# Design review: a minibinder against a Desulfovibrio winged helix-turn-helix protein

The target is a winged helix-turn-helix domain-containing protein from Desulfovibrio.

Target sequence: MDEGMAREPEERGRREKARKAEHAARPMAGLSASASSPTVRLHLWLERDGDMCFGAGRAQLLFQVERLGSLKKAAESLGMSYRAAWGKIQRSEKALGFKLVESRGSRRQGIVLTPEGRAMAEWFQRWFERVESAAVDAASEVFPFPARRFQDDGGESPLR

Starting binder: MVKLYVSKEQAEEIKEDRKHLIKYAIKKGIDNLGEAFNVYKEGDLYYVYVPRKFLDDLYNFLQ

Predicted starting complex, target first:
């Protein structure tokens, strides 16, 4: 008799948890399981002393510098002037206290990421992904329907 | 159009690069740019109008 009572409470608790999880994931009548499920959107950035420090746009800019080998081309790919891109990098360097980019030797050889600049862009990408996952989990727990990542809805990650 | 409140520093960045932002929006196929990227001041607050389809791009520009 003890086995039945102990097992029954545990099994009942497991069924209640499963029912809760199923209900929380069940779409509302107007939100049946399809590409129309609500999507979590996020914007993240860091500030220091009230000033812009580093954000998704900066991370994208650094990744484009790495890919294209040119700050001018990287800026153009993201819809900003060369002067704006340079100013943003300099302001972030001041706020962070370390360099993000450096000369390859001469001005004609272009600009490359410093090891710190590459790390910062990769750290920001990792942070964004972790926060996005947490936000999706929280939304799915709080709302009575599943929530999706922006990338799952066909959106493009700001860091890719 | 979306009304977006921005910091004073962000307002200056938008003003300085307004022509480039407009060219980029046109390149992305956005029409009816009327008031887009004009910066306004209301008391101590700054704001800009931005096309809804360009909102994420403006955030990335500012960040």

Nothing here rests on measurement: every structure and outcome is a computed prediction.

## The binder's two helices

The first candidate swaps binder glutamate 13 to aspartate and leucine 62 to glutamate. Glu13 forms salt bridges with target Lys88 and Arg91, while Leu62 only grazes target Met52, Arg58 and Lys88. The bottom line is far poorer predicted binding than the starting design. No reliable bound arrangement emerges, so neither swap can be singled out.

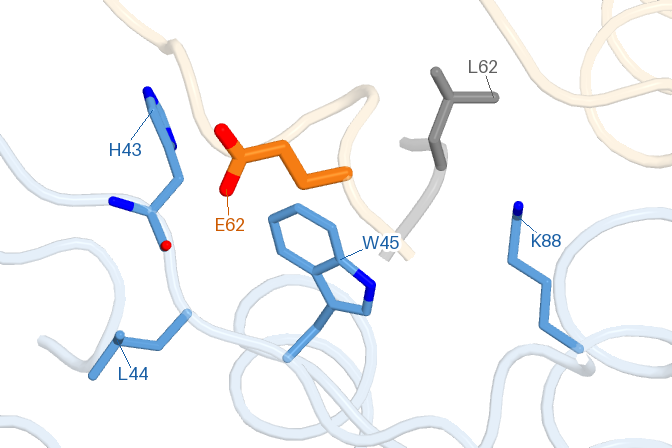
Leucine 62 to glutamate, overlaid on the earlier pose, with the old side chain gray, the new one orange, and target His43, Trp45 and Lys88 blue. In every panel, a dashed line is a polar contact in that particular model; the text follows the consensus of the predictions, so the two can differ.

Next come glutamate 13 to lysine, at the same salt bridges, and histidine 20 to phenylalanine, where His20 rests on target Met80 and Ser81. Predicted binding is about flat against the starting design, which stays. Lys13 sits near the like charge of target Arg91, Phe20 adds target Glu76 and Gly79, and binder Gln63 loses its backbone-to-backbone hydrogen bonds. Broader packing may offset these costs.

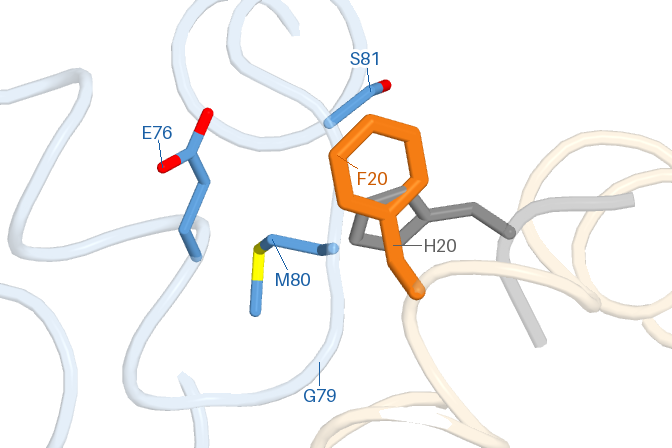
Histidine 20 to phenylalanine, with target Glu76, Gly79, Met80 and Ser81.

Asparagine 60 to proline replaces a residue that hydrogen-bonds to target Gln60. With this swap, the starting design is expected to be roughly matched, so it is retained. Pro60 packs against target Gln60, suggesting that the hydrogen bond is dispensable.

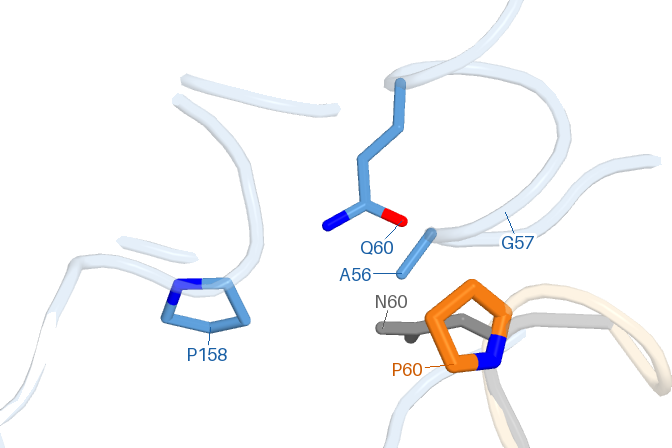
Asparagine 60 to proline, with target Ala56, Gly57 and Gln60.

Another candidate combines glutamate 16 to tryptophan, leucine 21 to alanine, phenylalanine 61 to aspartate and leucine 62 to tryptophan. Glu16 pairs with target Arg83, Phe61 lies against target Met80 and Lys88, and both leucines make marginal contact. The outcome is a large predicted loss of binding. The binder cannot be placed with confidence; replacing the packed Phe61 ring with a charge is one plausible cause.

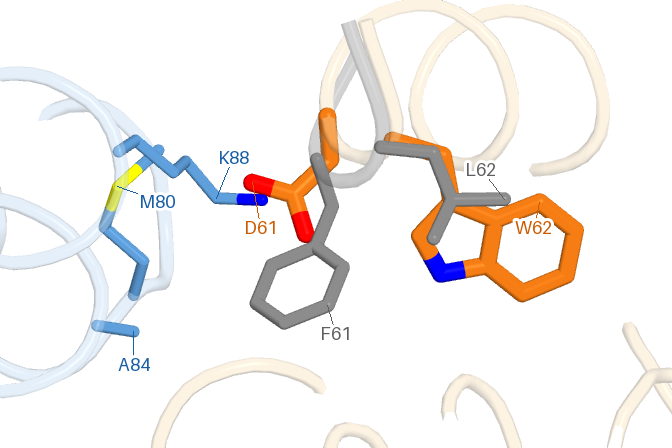
Phenylalanine 61 to aspartate and leucine 62 to tryptophan, with target Met80, Ala84 and Lys88.

Glutamate 13 to aspartate, glutamate 16 to phenylalanine, leucine 62 to histidine and glutamine 63 to isoleucine alter both salt-bridging glutamates and the binder's tip. There, Gln63 touches target Trp45 and makes backbone hydrogen bonds with target Gly55 and Arg58. When these are tried, modelled binding drops. No dependable pose is available to show which swap matters.

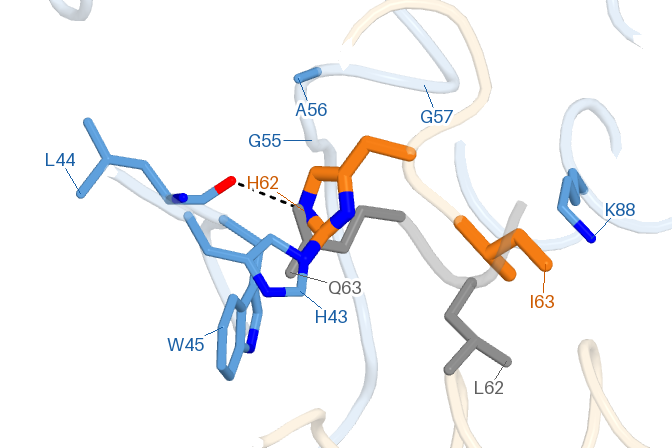
Glutamine 63 to isoleucine and leucine 62 to histidine, with target Trp45, Gly55 and Lys88.

The next set is histidine 20 to tyrosine, tyrosine 24 to isoleucine, tyrosine 59 to serine and asparagine 60 to histidine. The old residues respectively contact target Met80 and Ser81, Leu78 and Gly79, His43, and Gln60. Following these swaps, the complex shows impaired predicted binding. Its geometry is uncertain, though losing the rings at 24 and 59 could thin the packing of both helices.

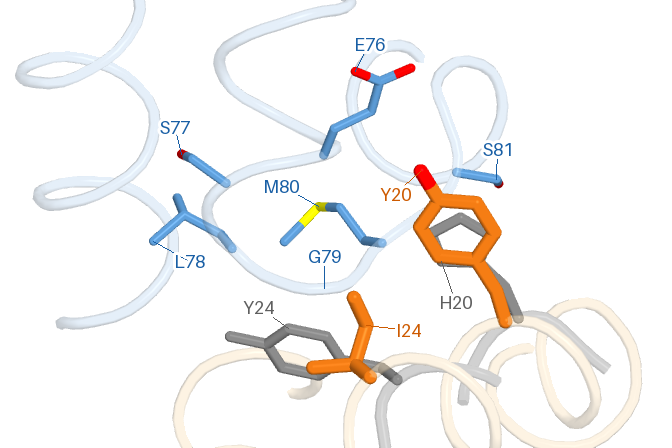
Histidine 20 to tyrosine and tyrosine 24 to isoleucine, with target Leu78, Gly79, Met80 and Ser81.

Aspartate 17 to histidine comes with aspartate 56 to glutamate. Asp17 hydrogen-bonds to the backbone and side chain of target Ser81; Asp56 forms a salt bridge with target Arg41 and a hydrogen bond with target His43. The net result is much poorer computed binding. No trustworthy pose emerges, but such polar contacts depend on reach and direction, so either site may need the short aspartate.

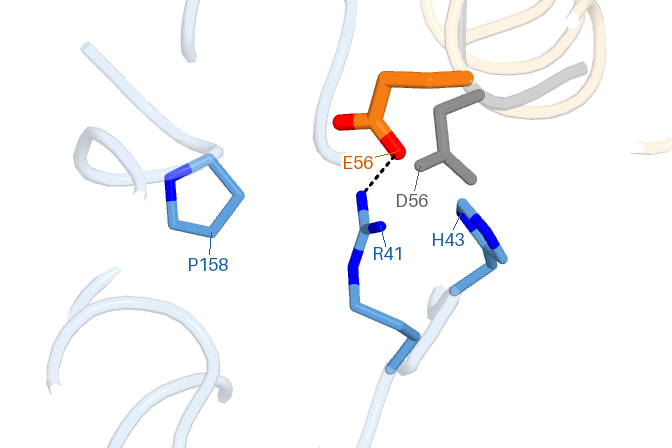
Aspartate 56 to glutamate, with target Arg41, His43 and Pro158.

## The binder's C-terminus and the interface edges

Glutamine 63 to phenylalanine changes only the binder's last residue, which lies against target Trp45 and Gly55. Predicted binding is up sharply against the starting design, making this the best design so far. Phe63 packs against target Trp45 and Met52 and keeps the backbone hydrogen bond to target Gly55, while binder Asn60 gains contact with target Gly57. A nonpolar ring probably suits the tryptophan and methionine surface better than a polar amide does.

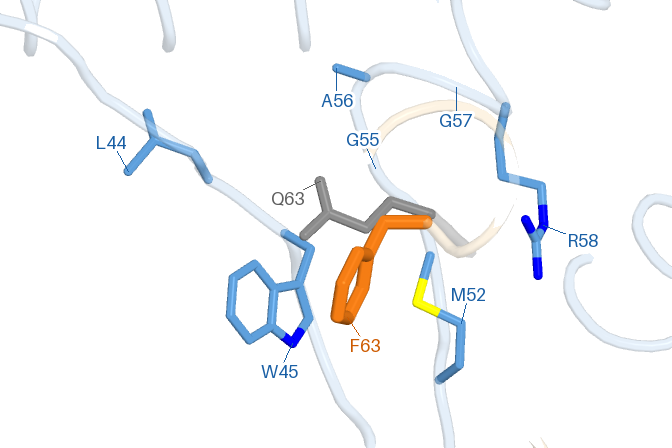
Glutamine 63 to phenylalanine, with target Trp45, Met52, Gly55 and Arg58.

With Phe63 carried forward, glutamate 16 to lysine reverses a charge that now only brushes target Arg83. If this swap goes ahead, the best design so far is expected to remain the better binder. Lys16 makes equally faint contact, so the likely cost is electrostatic: like charges repel without having to touch.

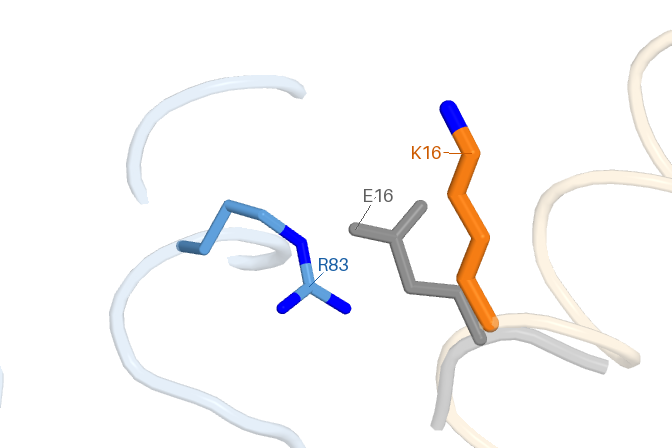
Glutamate 16 to lysine, with target Arg83.

Leucine 21 to methionine and leucine 62 to methionine alter residues that skim the target, the first at Gly79 and the second at Arg58 and Lys88. The outcome is no real change in predicted binding, and the leucines stay. Both methionines remain peripheral, which may explain why similar nonpolar side chains serve about equally.

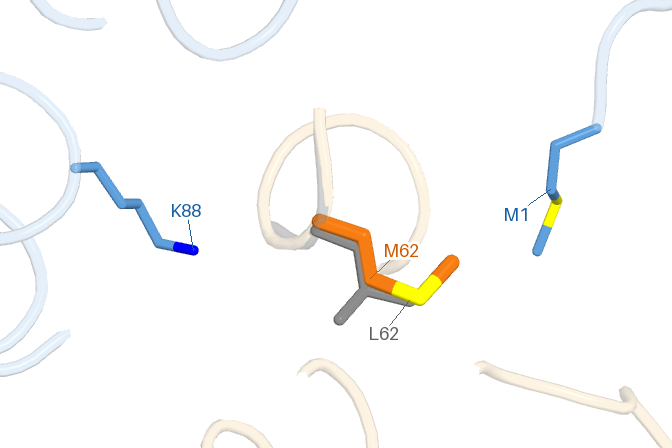
Leucine 62 to methionine, with target Met1 and Lys88.

Phenylalanine 63 to leucine replaces the ring lying on target Trp45 and Met52. With leucine tried here, modelled binding falls. Leu63 keeps the same partners and backbone hydrogen bonds, so the contacts alone do not explain the result. The larger, flat ring may cover this patch more fully.

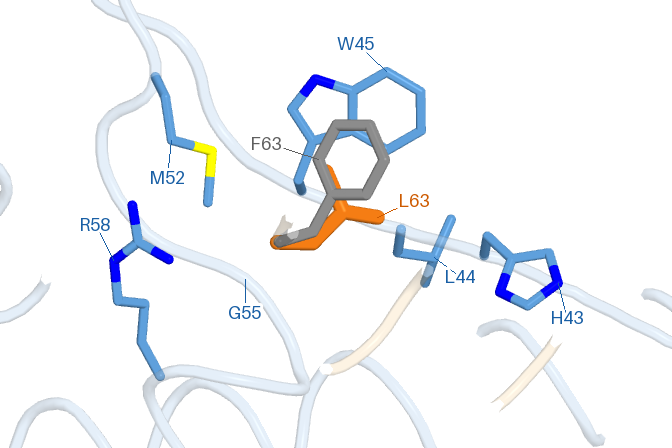
Phenylalanine 63 to leucine, with target Trp45, Met52, Gly55 and Arg58.

## The target surfaces around Ser81 and His43

Histidine 20 to tyrosine returns, now with phenylalanine 37 to leucine. His20 sits on target Met80 and Ser81, while Phe37, in a binder loop, has no lasting target contact. Following the pair, the complex shows improved predicted binding, and both swaps join the best design so far. Tyr20 keeps the same partners and Leu37 gains none. The larger ring may fit better, but an indirect effect of the loop swap is also possible.

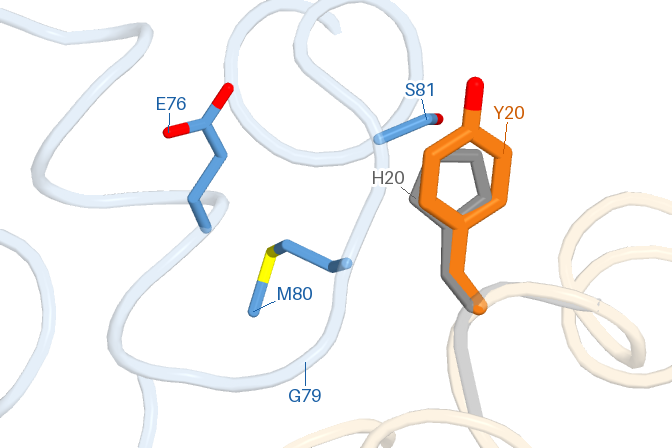
Histidine 20 to tyrosine, with target Glu76, Gly79, Met80 and Ser81.

The next candidate carries glutamate 13 to arginine, aspartate 17 to glutamine, leucine 21 to tryptophan and leucine 62 to proline. Glu13 pairs with target Lys88 and Arg91, Asp17 bonds to target Ser81, and the leucines hardly reach the target. The verdict is far poorer predicted binding. Without a credible pose, charge repulsion, lost hydrogen bonds, crowding and a proline-disturbed helix all remain possible causes.

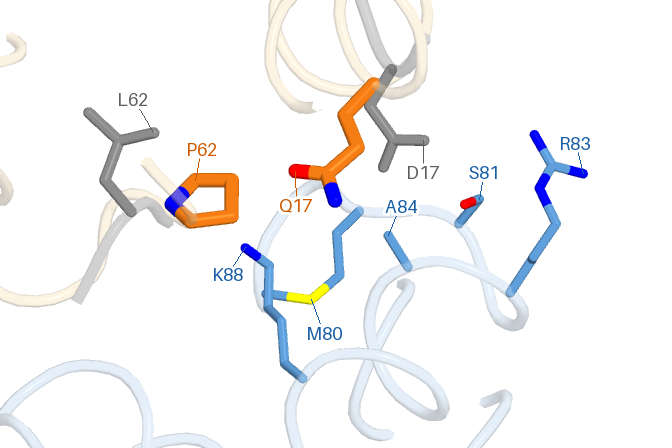
Aspartate 17 to glutamine and leucine 62 to proline, overlaid on the earlier pose, with target Ser81, Arg83 and Lys88.

Tyrosine 59 to phenylalanine and phenylalanine 63 to glutamine change one ring on target His43 and another on target Trp45 and Met52. Computed binding is down against the best design so far. Phe59 still meets His43, but Gln63 no longer packs against Met52. Given the earlier single swap at 63, the return to glutamine is the likelier cause.

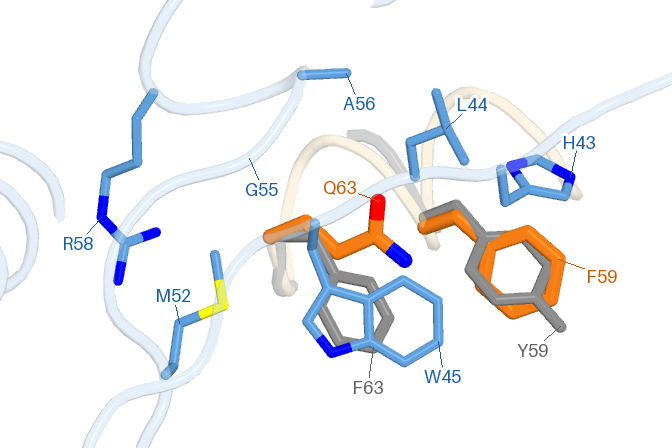
Phenylalanine 63 to glutamine and tyrosine 59 to phenylalanine, with target His43, Trp45 and Met52.

Leucine 45 to lysine, on a binder strand without steady target contact, accompanies tyrosine 59 to isoleucine, opposite target His43. If both go ahead, the best design so far is predicted to be about matched, and neither is kept. Ile59 still rests on His43, which binder Asp56 now also packs against and hydrogen-bonds to. Position 59 apparently does not require a ring.

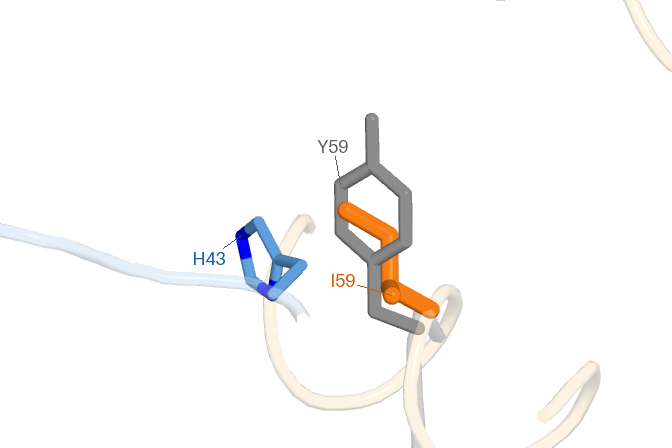
Tyrosine 59 to isoleucine, with target His43.

Isoleucine 22 to leucine alters a residue in the binder's first helix that has no persistent target contact. The predicted outcome is essentially unchanged binding, so Ile22 stays. Leu22 also finds no partner, as might be expected of a conservative swap outside the interface.

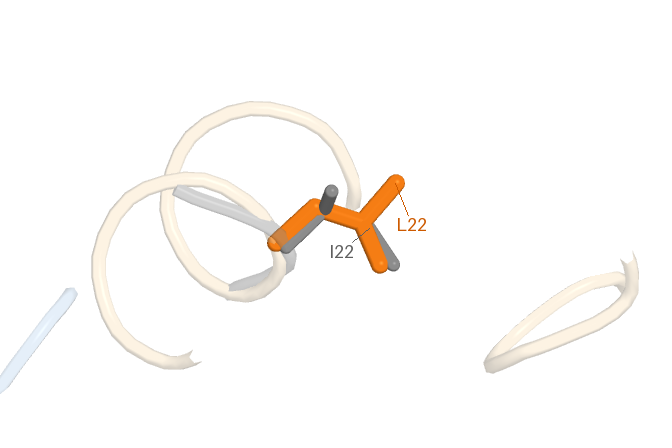
Isoleucine 22 to leucine, with no target residue near enough to draw.

Glutamate 13 to valine and tyrosine 20 to arginine replace the acid bridging target Lys88 and Arg91 and the ring on target Met80 and Ser81. When they are tried, modelled binding drops steeply. Val13 loses the salt bridges, although Arg20 keeps its neighbours. Binder Phe61 also loses its packing against target Lys88, and Phe63 its backbone bond to target Gly55. Since losing Glu13 is tolerated alongside Phe20, the damage may come from Arg20 or from giving up acid and ring together.

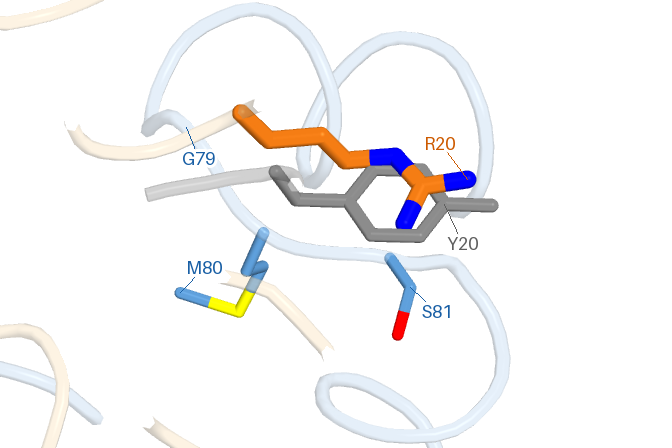
Tyrosine 20 to arginine, with target Gly79, Met80 and Ser81.

Another candidate joins glutamate 35 to glycine, arginine 52 to tyrosine, tyrosine 59 to isoleucine and leucine 62 to phenylalanine. Binder Glu35 and Arg52 lack stable target contacts, Tyr59 lies on target His43, and Leu62 grazes target Arg58 and Lys88. Following these swaps, the complex shows improved predicted binding, and all are kept. Ile59 retains His43, the Phe62 backbone hydrogen-bonds to Arg58, and Gly35 and Tyr52 stay unengaged. Elsewhere, binder Tyr20 gains target Gly79, Tyr24 gains target Ser77, and Asp56 hydrogen-bonds to target His43. Both helices may seat better, but no single swap can take the credit.

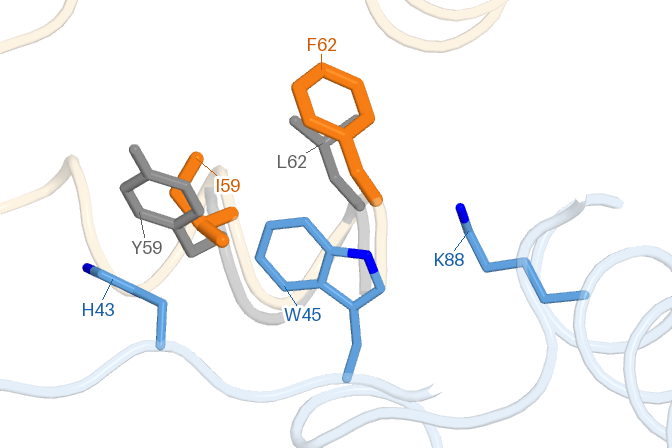
Leucine 62 to phenylalanine and tyrosine 59 to isoleucine, with target His43, Trp45 and Lys88.

## The whole interface

That last candidate is the best overall, with a confidently modelled interface and far better predicted binding than the start. It carries Tyr20, Gly35, Leu37, Tyr52, Ile59, Phe62 and Phe63.

Final binder: MVKLYVSKEQAEEIKEDRKYLIKYAIKKGIDNLGGALNVYKEGDLYYVYVPYKFLDDLINFFF

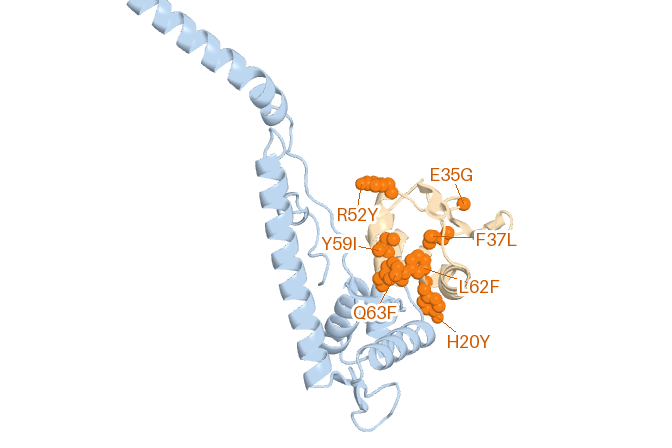
The final complex, with the target pale blue, the binder pale orange, and side chains that differ from the start as orange spheres.

The predictions most clearly favor phenylalanine at binder position 63, covering target Trp45 and Met52 with its backbone bonded to target Gly55. Glutamine and leucine both fare worse. In the preceding helix, the favored design keeps Asp56 against target Arg41 and His43, and Phe61 against target Met80 and Lys88, though neither is tested alone. Position 59 accepts tyrosine or isoleucine, position 60 tolerates proline, and position 62 accommodates nonpolar leucine, methionine or phenylalanine.

On the binder's first helix, the predictions favor acids facing the target's basic residues: Glu16 near Arg83 and, less certainly, Glu13 near Lys88 and Arg91. The favored design also has Asp17 bonded to target Ser81, aromatic rings at 20 and 24 over target Glu76 through Ser81, and Lys28 paired with target Glu156.

The predictions argue against lysine at binder position 16 and against combining valine at 13 with arginine at 20. Replacing Asp17, Asp56 or Phe61, or putting glutamate, histidine, tryptophan or proline at 62, also looks risky, although that evidence comes only from combined swaps with uncertain poses.